Scientist: The target is a homing endonuclease LAGLIDADG domain-containing protein from a marine sediment metagenome.

Target sequence: MVSPTIAQIGWTAGIIDGEGCISAYGQKRLDPRGTGKVWSLRLTVGNTDMRMLARLQELWGGNIKRMAKPRNPERHRQAYQWTVNGQEVCRVLRAVRQDLVVKGEQADLAMEFGVLMRTPGRKRLEEANLQRREELSKQLKKAKVVGLGKESS

Starting nanobody, numbered sequentially rather than by an antibody scheme: QVQLVESGGGSVQAGGSLRLSCAASGSTDDIMIWGWFRQAPGKEREGVAALDTVFDIAYYANSVKGRFTVSLDNAKNTVYLQMNSLKPEDTALYYCAASDNYHGRFLDAGLYDYWGQGTQVTVSA

A model of the two together, with the target as the first chain:
């Protein structure tokens, strides 16, 4: 596997700063036994130009899907979304971290979240881990509001 | 959901030709990649041909390059596999597959979400 070049890392960082969405959270309602959460860590980039997204996929992996069709295709073009999940988010963010200008704090929060998702532990450590995940999710949401106003999903 | 139905299989002598069809129905507008796969008895399923509908690029396994051609008729939501110069080793159950995810590994069966039931191709010596 060929690692991205310094230029490609910088290019990715610029895209993430401008168009990236970093999300870390837990969801309760998909566990019918009611005892846990499904934890998610995602990085997404949306765009109407598949050439940009295909380049991101080539460099970092992940998936590209079509987003909902525009209501008025005469005025709006079809949008697509590149997505990486879980530990691949951390791999991308670690690589680009030094070049991020806008989303450095969000990246740091997400990477710590990712470490917690990997760490097995005893019951006492597990409880602290879960509390920290909740706190990081809250901090990440707050960092998005201060930096931008609204997060696009 | 997408439903895929293959047809056009059959028996043919070595050197002959067959054209497989794969009719798609359901939520087909989101499909980005089409694939043809085959499985001979006692072997693992292998990728044969794929069509990237975003960049209009076809991909082929080395064993079929120059002999097989994949194509798409958008008006009919039908993907074709034209198989020429058939050999006994082409004998297999052929499957159509589709994905609404753009993965970049077009001949990897594990990346496809929708599958047909298969059509048998038998090539006699």
């Amino acid at each position: 596997m060929v690692s991205p070049t310094i230029a490609q890392i910088g290019w990715t960082a610029g895209i993430i700063d401008g168009e990236g969405c970093i999300s870390a959270y837990g969801q309760k309602r998909l566990d019918p036994r009611g005892t846990g959460k499904v934890w998610s860590l995602r990085l997404t980039v949306g765009n109407t130009d598949m050439r940009m997204l295909a380049r991101l996929q080539e460099l970092w992996g992940g998936n590209i899907k079509r987003m909902a069709k525009p209501r008025n295709p005469e005025r709006h073009r079809q949008a697509y979304q590149w997505t990486v999940n879980g530990q691949e988010v951390c791999r991308v963010l670690r690589a680009v971290r030094q070049d991020l200008v806008v989303k450095g704090e969000q990246a740091d929060l997400a990477m710590e979240f990712g470490v917690l998702m990997r760490t097995p532990g005893r019951k006492r450590l597990e409880e602290a881990n879960l509390q920290r995940r909740e706190e990081l999710s809250k901090q990440l949401k707050k960092a998005k509001v201060v930096g931008l106003g609204k997060e696009s999903s | 959901q997408v439903q895929l139905v293959e047809s056009g299989g059959g028996s043919v002598q070595a050197g002959g030709s067959l054209r497989l069809s794969c009719a798609a129905s359901g939520s087909t507008d989101d499909i980005m990649i089409w694939g043809w796969f085959r499985q001979a008895p006692g072997k693992e399923r292998e990728g044969v041909a794929a069509l990237d509908t975003v960049f209009d690029i076809a991909y082929y396994a080395n064993s079929v390059k120059g002999r097989f051609t994949v194509s798409l008729d958008n008006a009919k939501n039908t993907v074709y596999l034209q198989m020429n110069s058939l050999k006994p080793e082409d004998t297999a159950l052929y499957y159509c597959a589709a994905s609404d995810n753009y993965h970049g590994r077009f001949l990897d069966a594990g990346l496809y979400d929708y599958w047909g039931q298969g059509t048998q191709v038998t090539v006699s010596a």

Colleague: Every structure and outcome here is a computational prediction, not a measurement.

Scientist: The first trial is Y102V, in the binder's CDR3. What does the tyrosine touch, and what happens?

Colleague: Tyr102 lies against target Met50 and Ile64, with backbone hydrogen bonds to Gln57 and the main chain of Ile64. The variant is predicted to bind more weakly, so the parent stays. No reliable pose emerges, but valine is probably too short to cover the same hydrophobic surface.

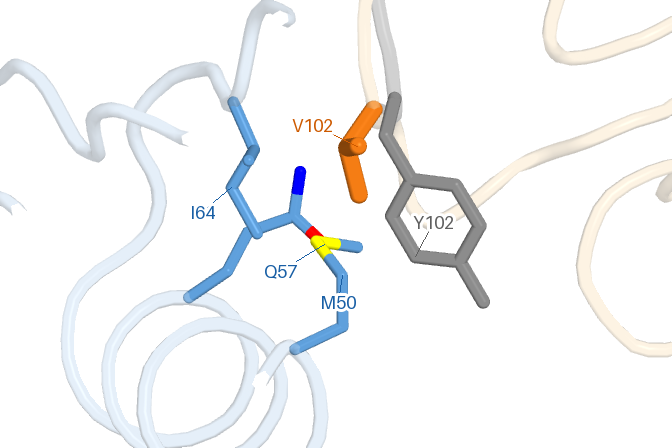
Y102V is laid onto the parent's pose, with the old side chain gray, the new one orange, and target Met50, Gln57 and Ile64 blue. Throughout, dashed lines are the polar contacts of just the one model drawn; some don't hold up in repeat predictions, and the text doesn't count them.

Scientist: What about H103N next door, where the histidine makes a backbone hydrogen bond to target Gln57?

Colleague: The modelled interaction gets stronger, and this becomes the parent. Asn103 keeps that bond, while binder Asn101 gains packing against target Asn63. The smaller side chain may let the loop settle closer to the target's strand.

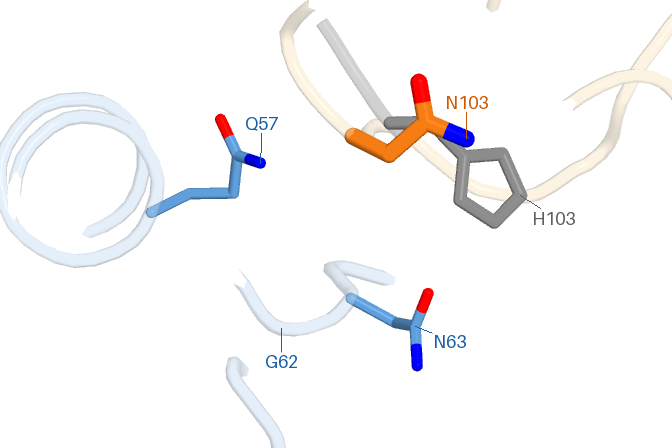
H103N is shown with target Gln57, Gly62 and Asn63.

Scientist: In CDR2, Phe55 now rests against target Met50, Arg51 and Ala54. How does F55V fare?

Colleague: Predicted binding is far weaker, and the edit is dropped. The variant cannot be placed with confidence. Those target residues lie on a helix, and a broad ring can plausibly span them where a small, branched side chain cannot.

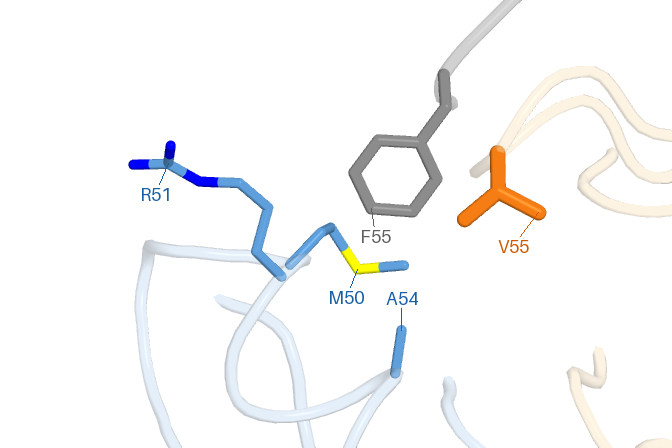
F55V is shown with target Met50, Arg51 and Ala54.

Scientist: Y102N replaces the binder's ring on target Met50 and Ile64 with an amide. What is the result?

Colleague: It is computed to be strongly unfavorable, so Tyr102 stays. There is no dependable pose to inspect. Asparagine could in principle keep the main-chain bond to target Ile64, but its short, polar side chain is likely a poor partner for two hydrophobic residues.

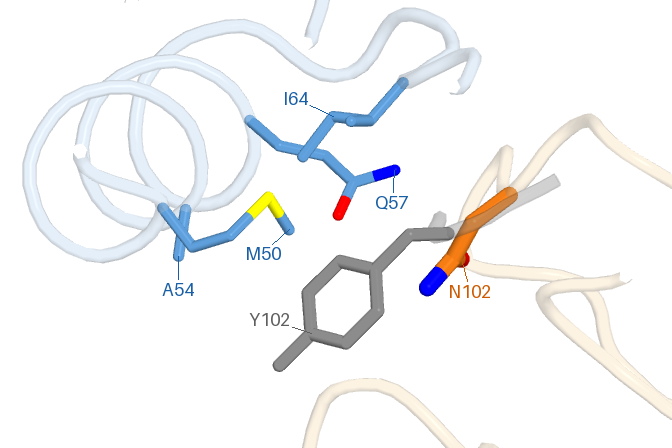
Y102N appears beside target Met50, Ala54, Gln57 and Ile64.

Scientist: In CDR1, Asp30 only grazes target Arg66. What does D30N do?

Colleague: This variant is predicted to bind more tightly and becomes the parent. Asn30 still hardly meets Arg66, but binder Tyr102 gains a backbone hydrogen bond to target Asn63, and binder Asn101 loses its packing against target Lys65. The local contacts don't explain why removing a negative charge near an arginine helps; the effect may be indirect.

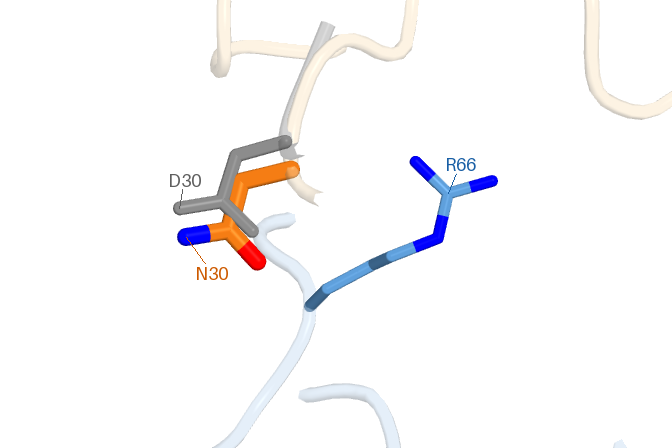
D30N is shown near target Arg66.

Scientist: The next trial combines D29Y and F55L. Binder Asp29 lies against target Lys69 and forms a salt bridge with it, while Phe55 covers target Met50, Arg51 and Ala54. How does the pair do?

Colleague: The modelled interaction gets weaker, and neither edit is kept. Tyr29 contacts target Arg66, Lys69 and Gln78, with a hydrogen bond to Gln78 and a backbone one to Arg66, but the salt bridge is gone. Leu55 reaches only target Met50. Losing the charge pair, the helix coverage or both could outweigh the new contacts.

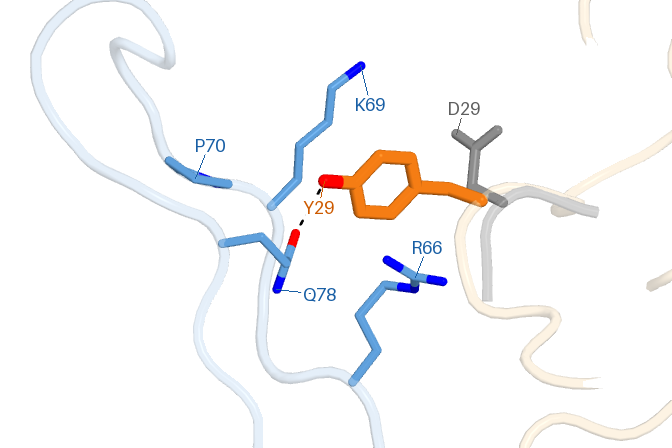
D29Y is shown with target Arg66, Lys69, Pro70 and Gln78.

Scientist: And N30E with G104Q? Binder Asn30 just brushes target Arg66, as binder Gly104 does target Gln57.

Colleague: Together they are computed to be unfavorable, so the parent stands. Glu30 remains marginal, and Gln104 hydrogen-bonds to the backbone of target Ala54. Binder Thr53, Asn101 and Tyr102 gain contacts with target Arg66, Lys65 and Gln57, respectively. However, binder Phe55 leaves Ala54, and Asn101 and Tyr102 lose their hydrogen bonds to target Asn63. A side chain in place of glycine may displace its neighbors, though neither edit is tested alone.

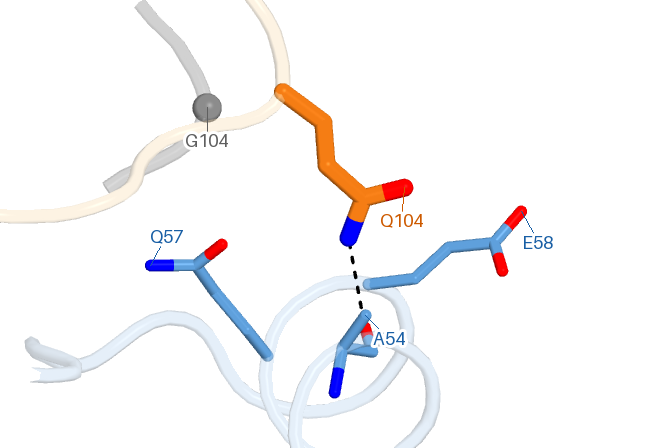
G104Q appears with target Ala54, Gln57 and Glu58.

Scientist: F55S puts a serine where the binder's ring meets target Met50, Arg51 and Ala54. What follows?

Colleague: The variant is predicted to bind much more weakly and is set aside. Its placement is uncertain, but a tiny polar side chain would presumably leave that patch of helix uncovered.

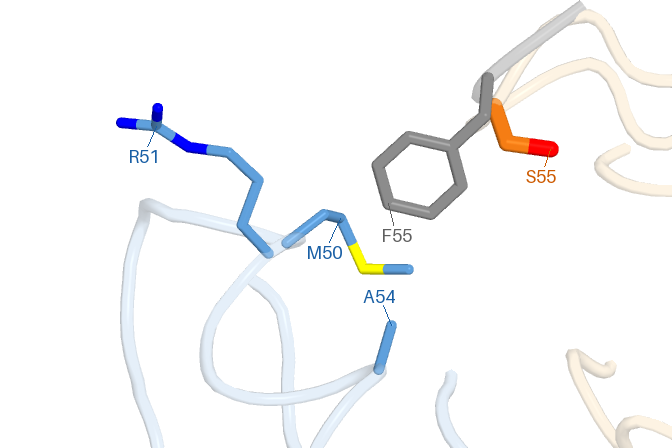
F55S is laid onto the parent's pose beside target Met50, Arg51 and Ala54.

Scientist: What surrounds Met32 in the binder's CDR1, and how does M32L turn out?

Colleague: Met32 sits among target Met50, Lys65, Arg66 and Tyr80, where helix and strands come together. With leucine, predicted binding is far weaker, so methionine stays. No trustworthy pose results. Both residues are hydrophobic and similar in size, which suggests that shape matters: a flexible, unbranched chain may fit where a forked one cannot.

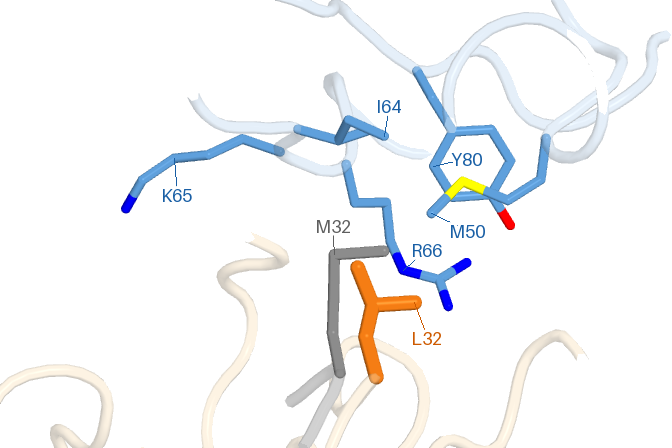
M32L is shown among target Met50, Ile64, Lys65, Arg66 and Tyr80.

Scientist: Y102V comes up again on the current parent. Tyr102 still touches target Met50 and Ile64, now with backbone bonds to Asn63 and Ile64. What happens in this setting?

Colleague: The modelled interaction gets much weaker, and the parent is unchanged. Again the variant has no convincing placement. The edits at binder positions 30 and 103 apparently do not make up for losing the tyrosine.

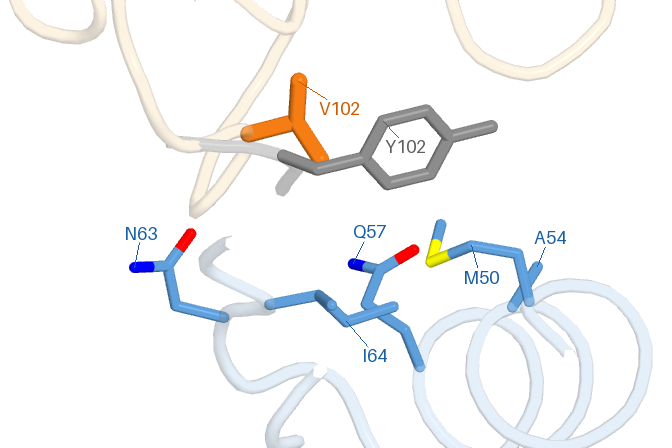
Y102V is laid onto the parent's pose with target Met50, Ala54, Gln57, Asn63 and Ile64.

Scientist: How about F55Y, which adds a hydroxyl to the binder's ring on target Met50, Arg51 and Ala54?

Colleague: That is computed to be highly unfavorable and is not carried forward. Without a reliable pose, the reason is a guess: the hydroxyl may lack room, or be buried without a hydrogen-bonding partner. An aromatic ring alone does not seem sufficient.

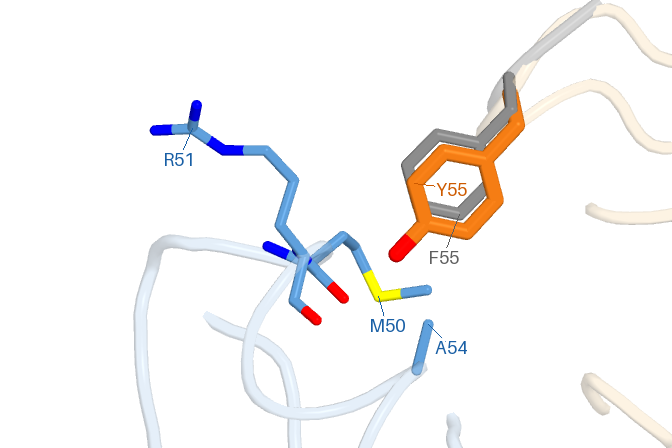
F55Y is overlaid on the parent's pose with target Met50, Arg51 and Ala54.

Scientist: Y102F does the reverse, removing the hydroxyl from the binder's ring on target Met50 and Ile64. How does it compare?

Colleague: Predicted binding is much weaker, so Tyr102 is retained. The variant's pose is unresolved, and the parent's contacts don't explain the loss, since this tyrosine's hydrogen bonds run through its backbone. The hydroxyl appears to matter, but its role is unclear.

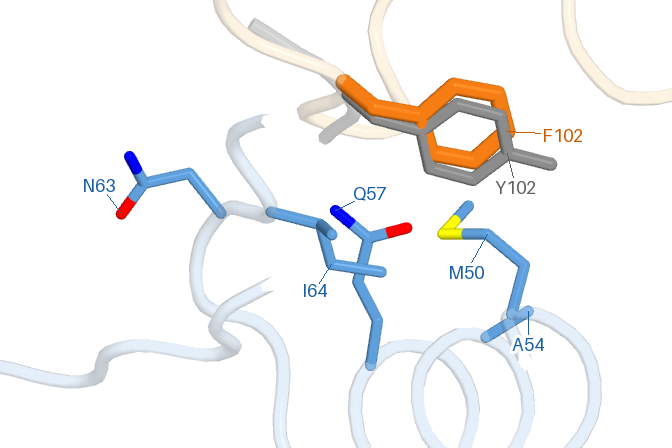
Y102F is shown with target Met50, Ala54, Gln57, Asn63 and Ile64.

Scientist: Val54 in the binder's CDR2 leans on target Met50. What comes of V54A?

Colleague: It is predicted to bind more weakly, and valine stays. The alanine still touches Met50. Binder Thr53 gains a hydrogen bond to target Arg66, the backbone of binder Tyr102 trades target Asn63 for Gln57, and binder Asn101 loses its hold on Asn63. Less bulk against Met50 may loosen the packing and shift CDR3.

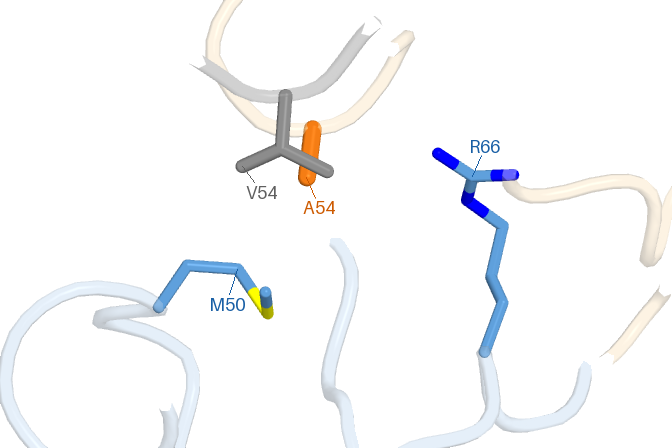
V54A appears with target Met50 and Arg66.

Scientist: D100E and N101V come together in CDR3. Asp100 only skims target Ile64 and Lys65, while Asn101 packs against target Asn63 and hydrogen-bonds to it. What is the result?

Colleague: The pair is computed to be favorable and gives the new parent. Glu100 stays peripheral. Val101 gives up the hydrogen bond but lies against both Asn63 and Lys65, while binder Tyr102 gains packing with target Ala54 and loses its backbone bond to Asn63. Valine may suit the hydrocarbon stretch of the lysine, but the gain cannot be assigned to either edit alone.

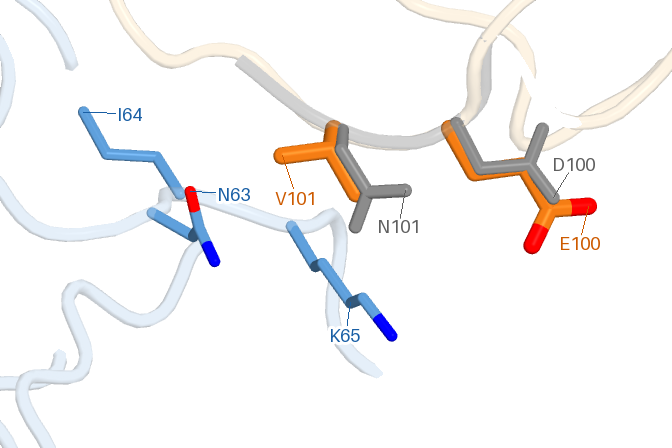
D100E and N101V are shown with target Asn63, Ile64 and Lys65.

Scientist: On this parent, binder Phe55 still spans target Met50, Arg51 and Ala54. What does F55I do?

Colleague: The modelled interaction gets far weaker, so the edit is discarded. No clear pose is found. Isoleucine is strongly hydrophobic, so what is missing is probably the ring's reach and flat shape.

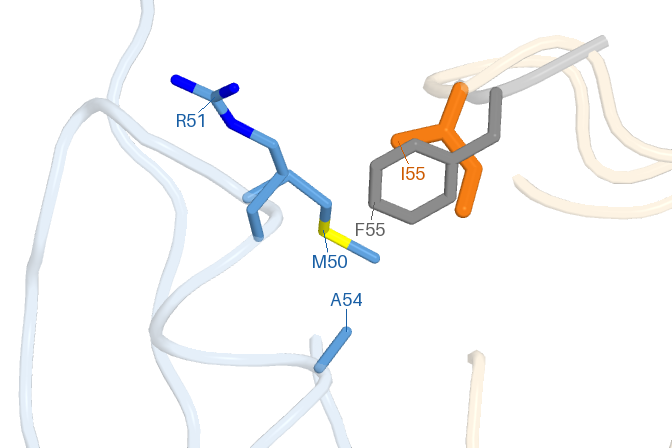
F55I is shown beside target Met50, Arg51 and Ala54.

Scientist: And F55D with Y102N? Binder Phe55 has those same helix contacts, and Tyr102 now lies against target Met50, Ala54 and Ile64, bonded to the Ile64 main chain.

Colleague: This variant is predicted to bind far more weakly, and the parent remains. It cannot be positioned reliably. Both rings around Met50 give way to short polar groups, likely removing much of the hydrophobic contact. Y102N alone is already very unfavorable on an earlier parent, so the share due to F55D is unknown.

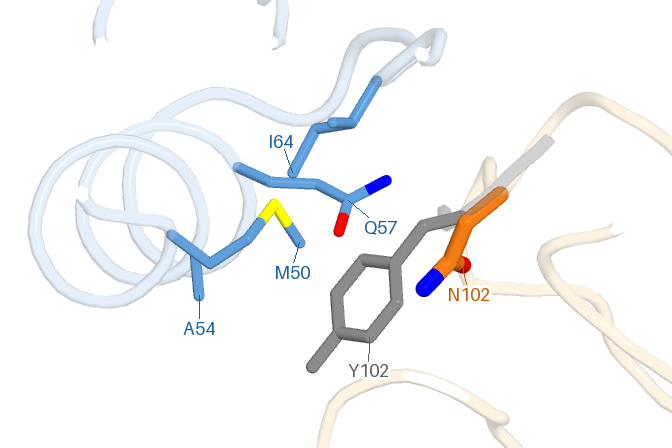
Y102N is shown with target Met50, Ala54, Gln57 and Ile64.

Scientist: V101N and N103H restore two of the binder's starting residues. Val101 touches target Asn63 and Lys65, and Asn103 has its backbone bond to target Gln57. How does that go?

Colleague: Predicted binding is much weaker, so neither edit is kept. Asn101 and His103 each pack against Asn63 and hydrogen-bond to it, but their positions lose the Lys65 and Gln57 contacts. Binder Tyr102 gains backbone bonds to Gln57 and Asn63 while leaving target Ala54. The added hydrogen bonds seem not to repay the lost packing, perhaps because polar groups must shed water to form them. The two edits' contributions are not separated here.

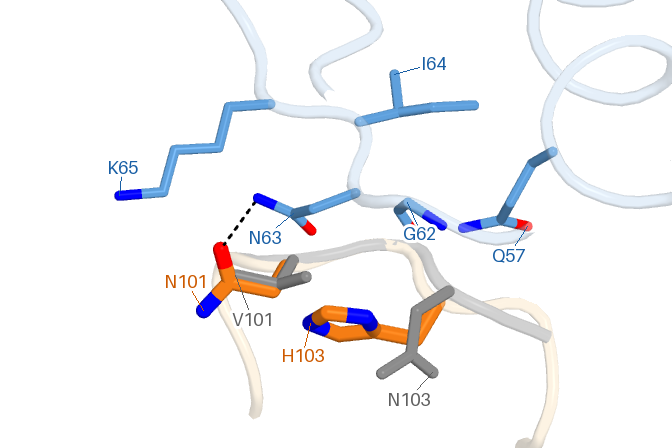
V101N and N103H appear with target Gln57, Gly62, Asn63, Ile64 and Lys65.

Scientist: Which design is best overall?

Colleague: The one carrying D30N, D100E, N101V and H103N. It is predicted to bind far more tightly than the starting nanobody, with moderate confidence in the modelled interface.

Final sequence: QVQLVESGGGSVQAGGSLRLSCAASGSTDNIMIWGWFRQAPGKEREGVAALDTVFDIAYYANSVKGRFTVSLDNAKNTVYLQMNSLKPEDTALYYCAASEVYNGRFLDAGLYDYWGQGTQVTVSA

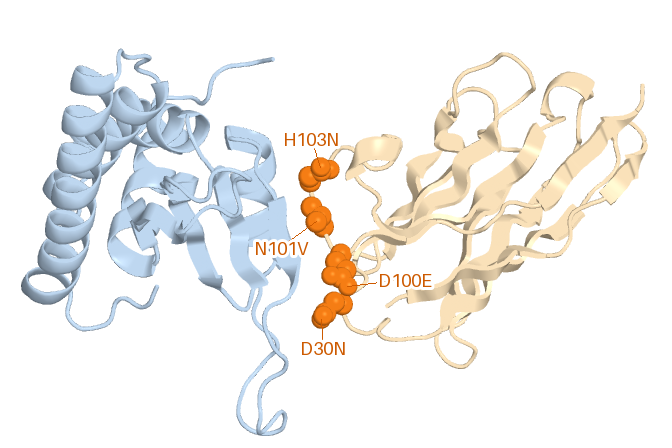
The whole final complex is shown with the target pale blue, the binder pale orange, and side chains that differ from the start as orange spheres.

Scientist: So what does this target want from a binder?

Colleague: The predictions favor a closely fitted hydrophobic cluster around target Met50. On the binder, that means flexible Met32 reaching toward target Lys65, Arg66 and Tyr80, Val54 rather than alanine, Phe55 across the helix, and Tyr102 bridging the helix and target Ile64, with a main-chain bond to that strand.

Around this core, they favor binder Asn103 with its backbone bond to target Gln57, neutral Asn30, and Val101 against target Asn63 and Lys65, a residue introduced together with Glu100. Binder Asp29 keeps its salt bridge to target Lys69, although its value is never isolated.

The predictions argue against shrinking either ring or replacing it with a small polar group, and even against conservative edits such as M32L, F55Y and Y102F. They also tend to disfavor variants that gain hydrogen bonds while giving up packing on the target's helix.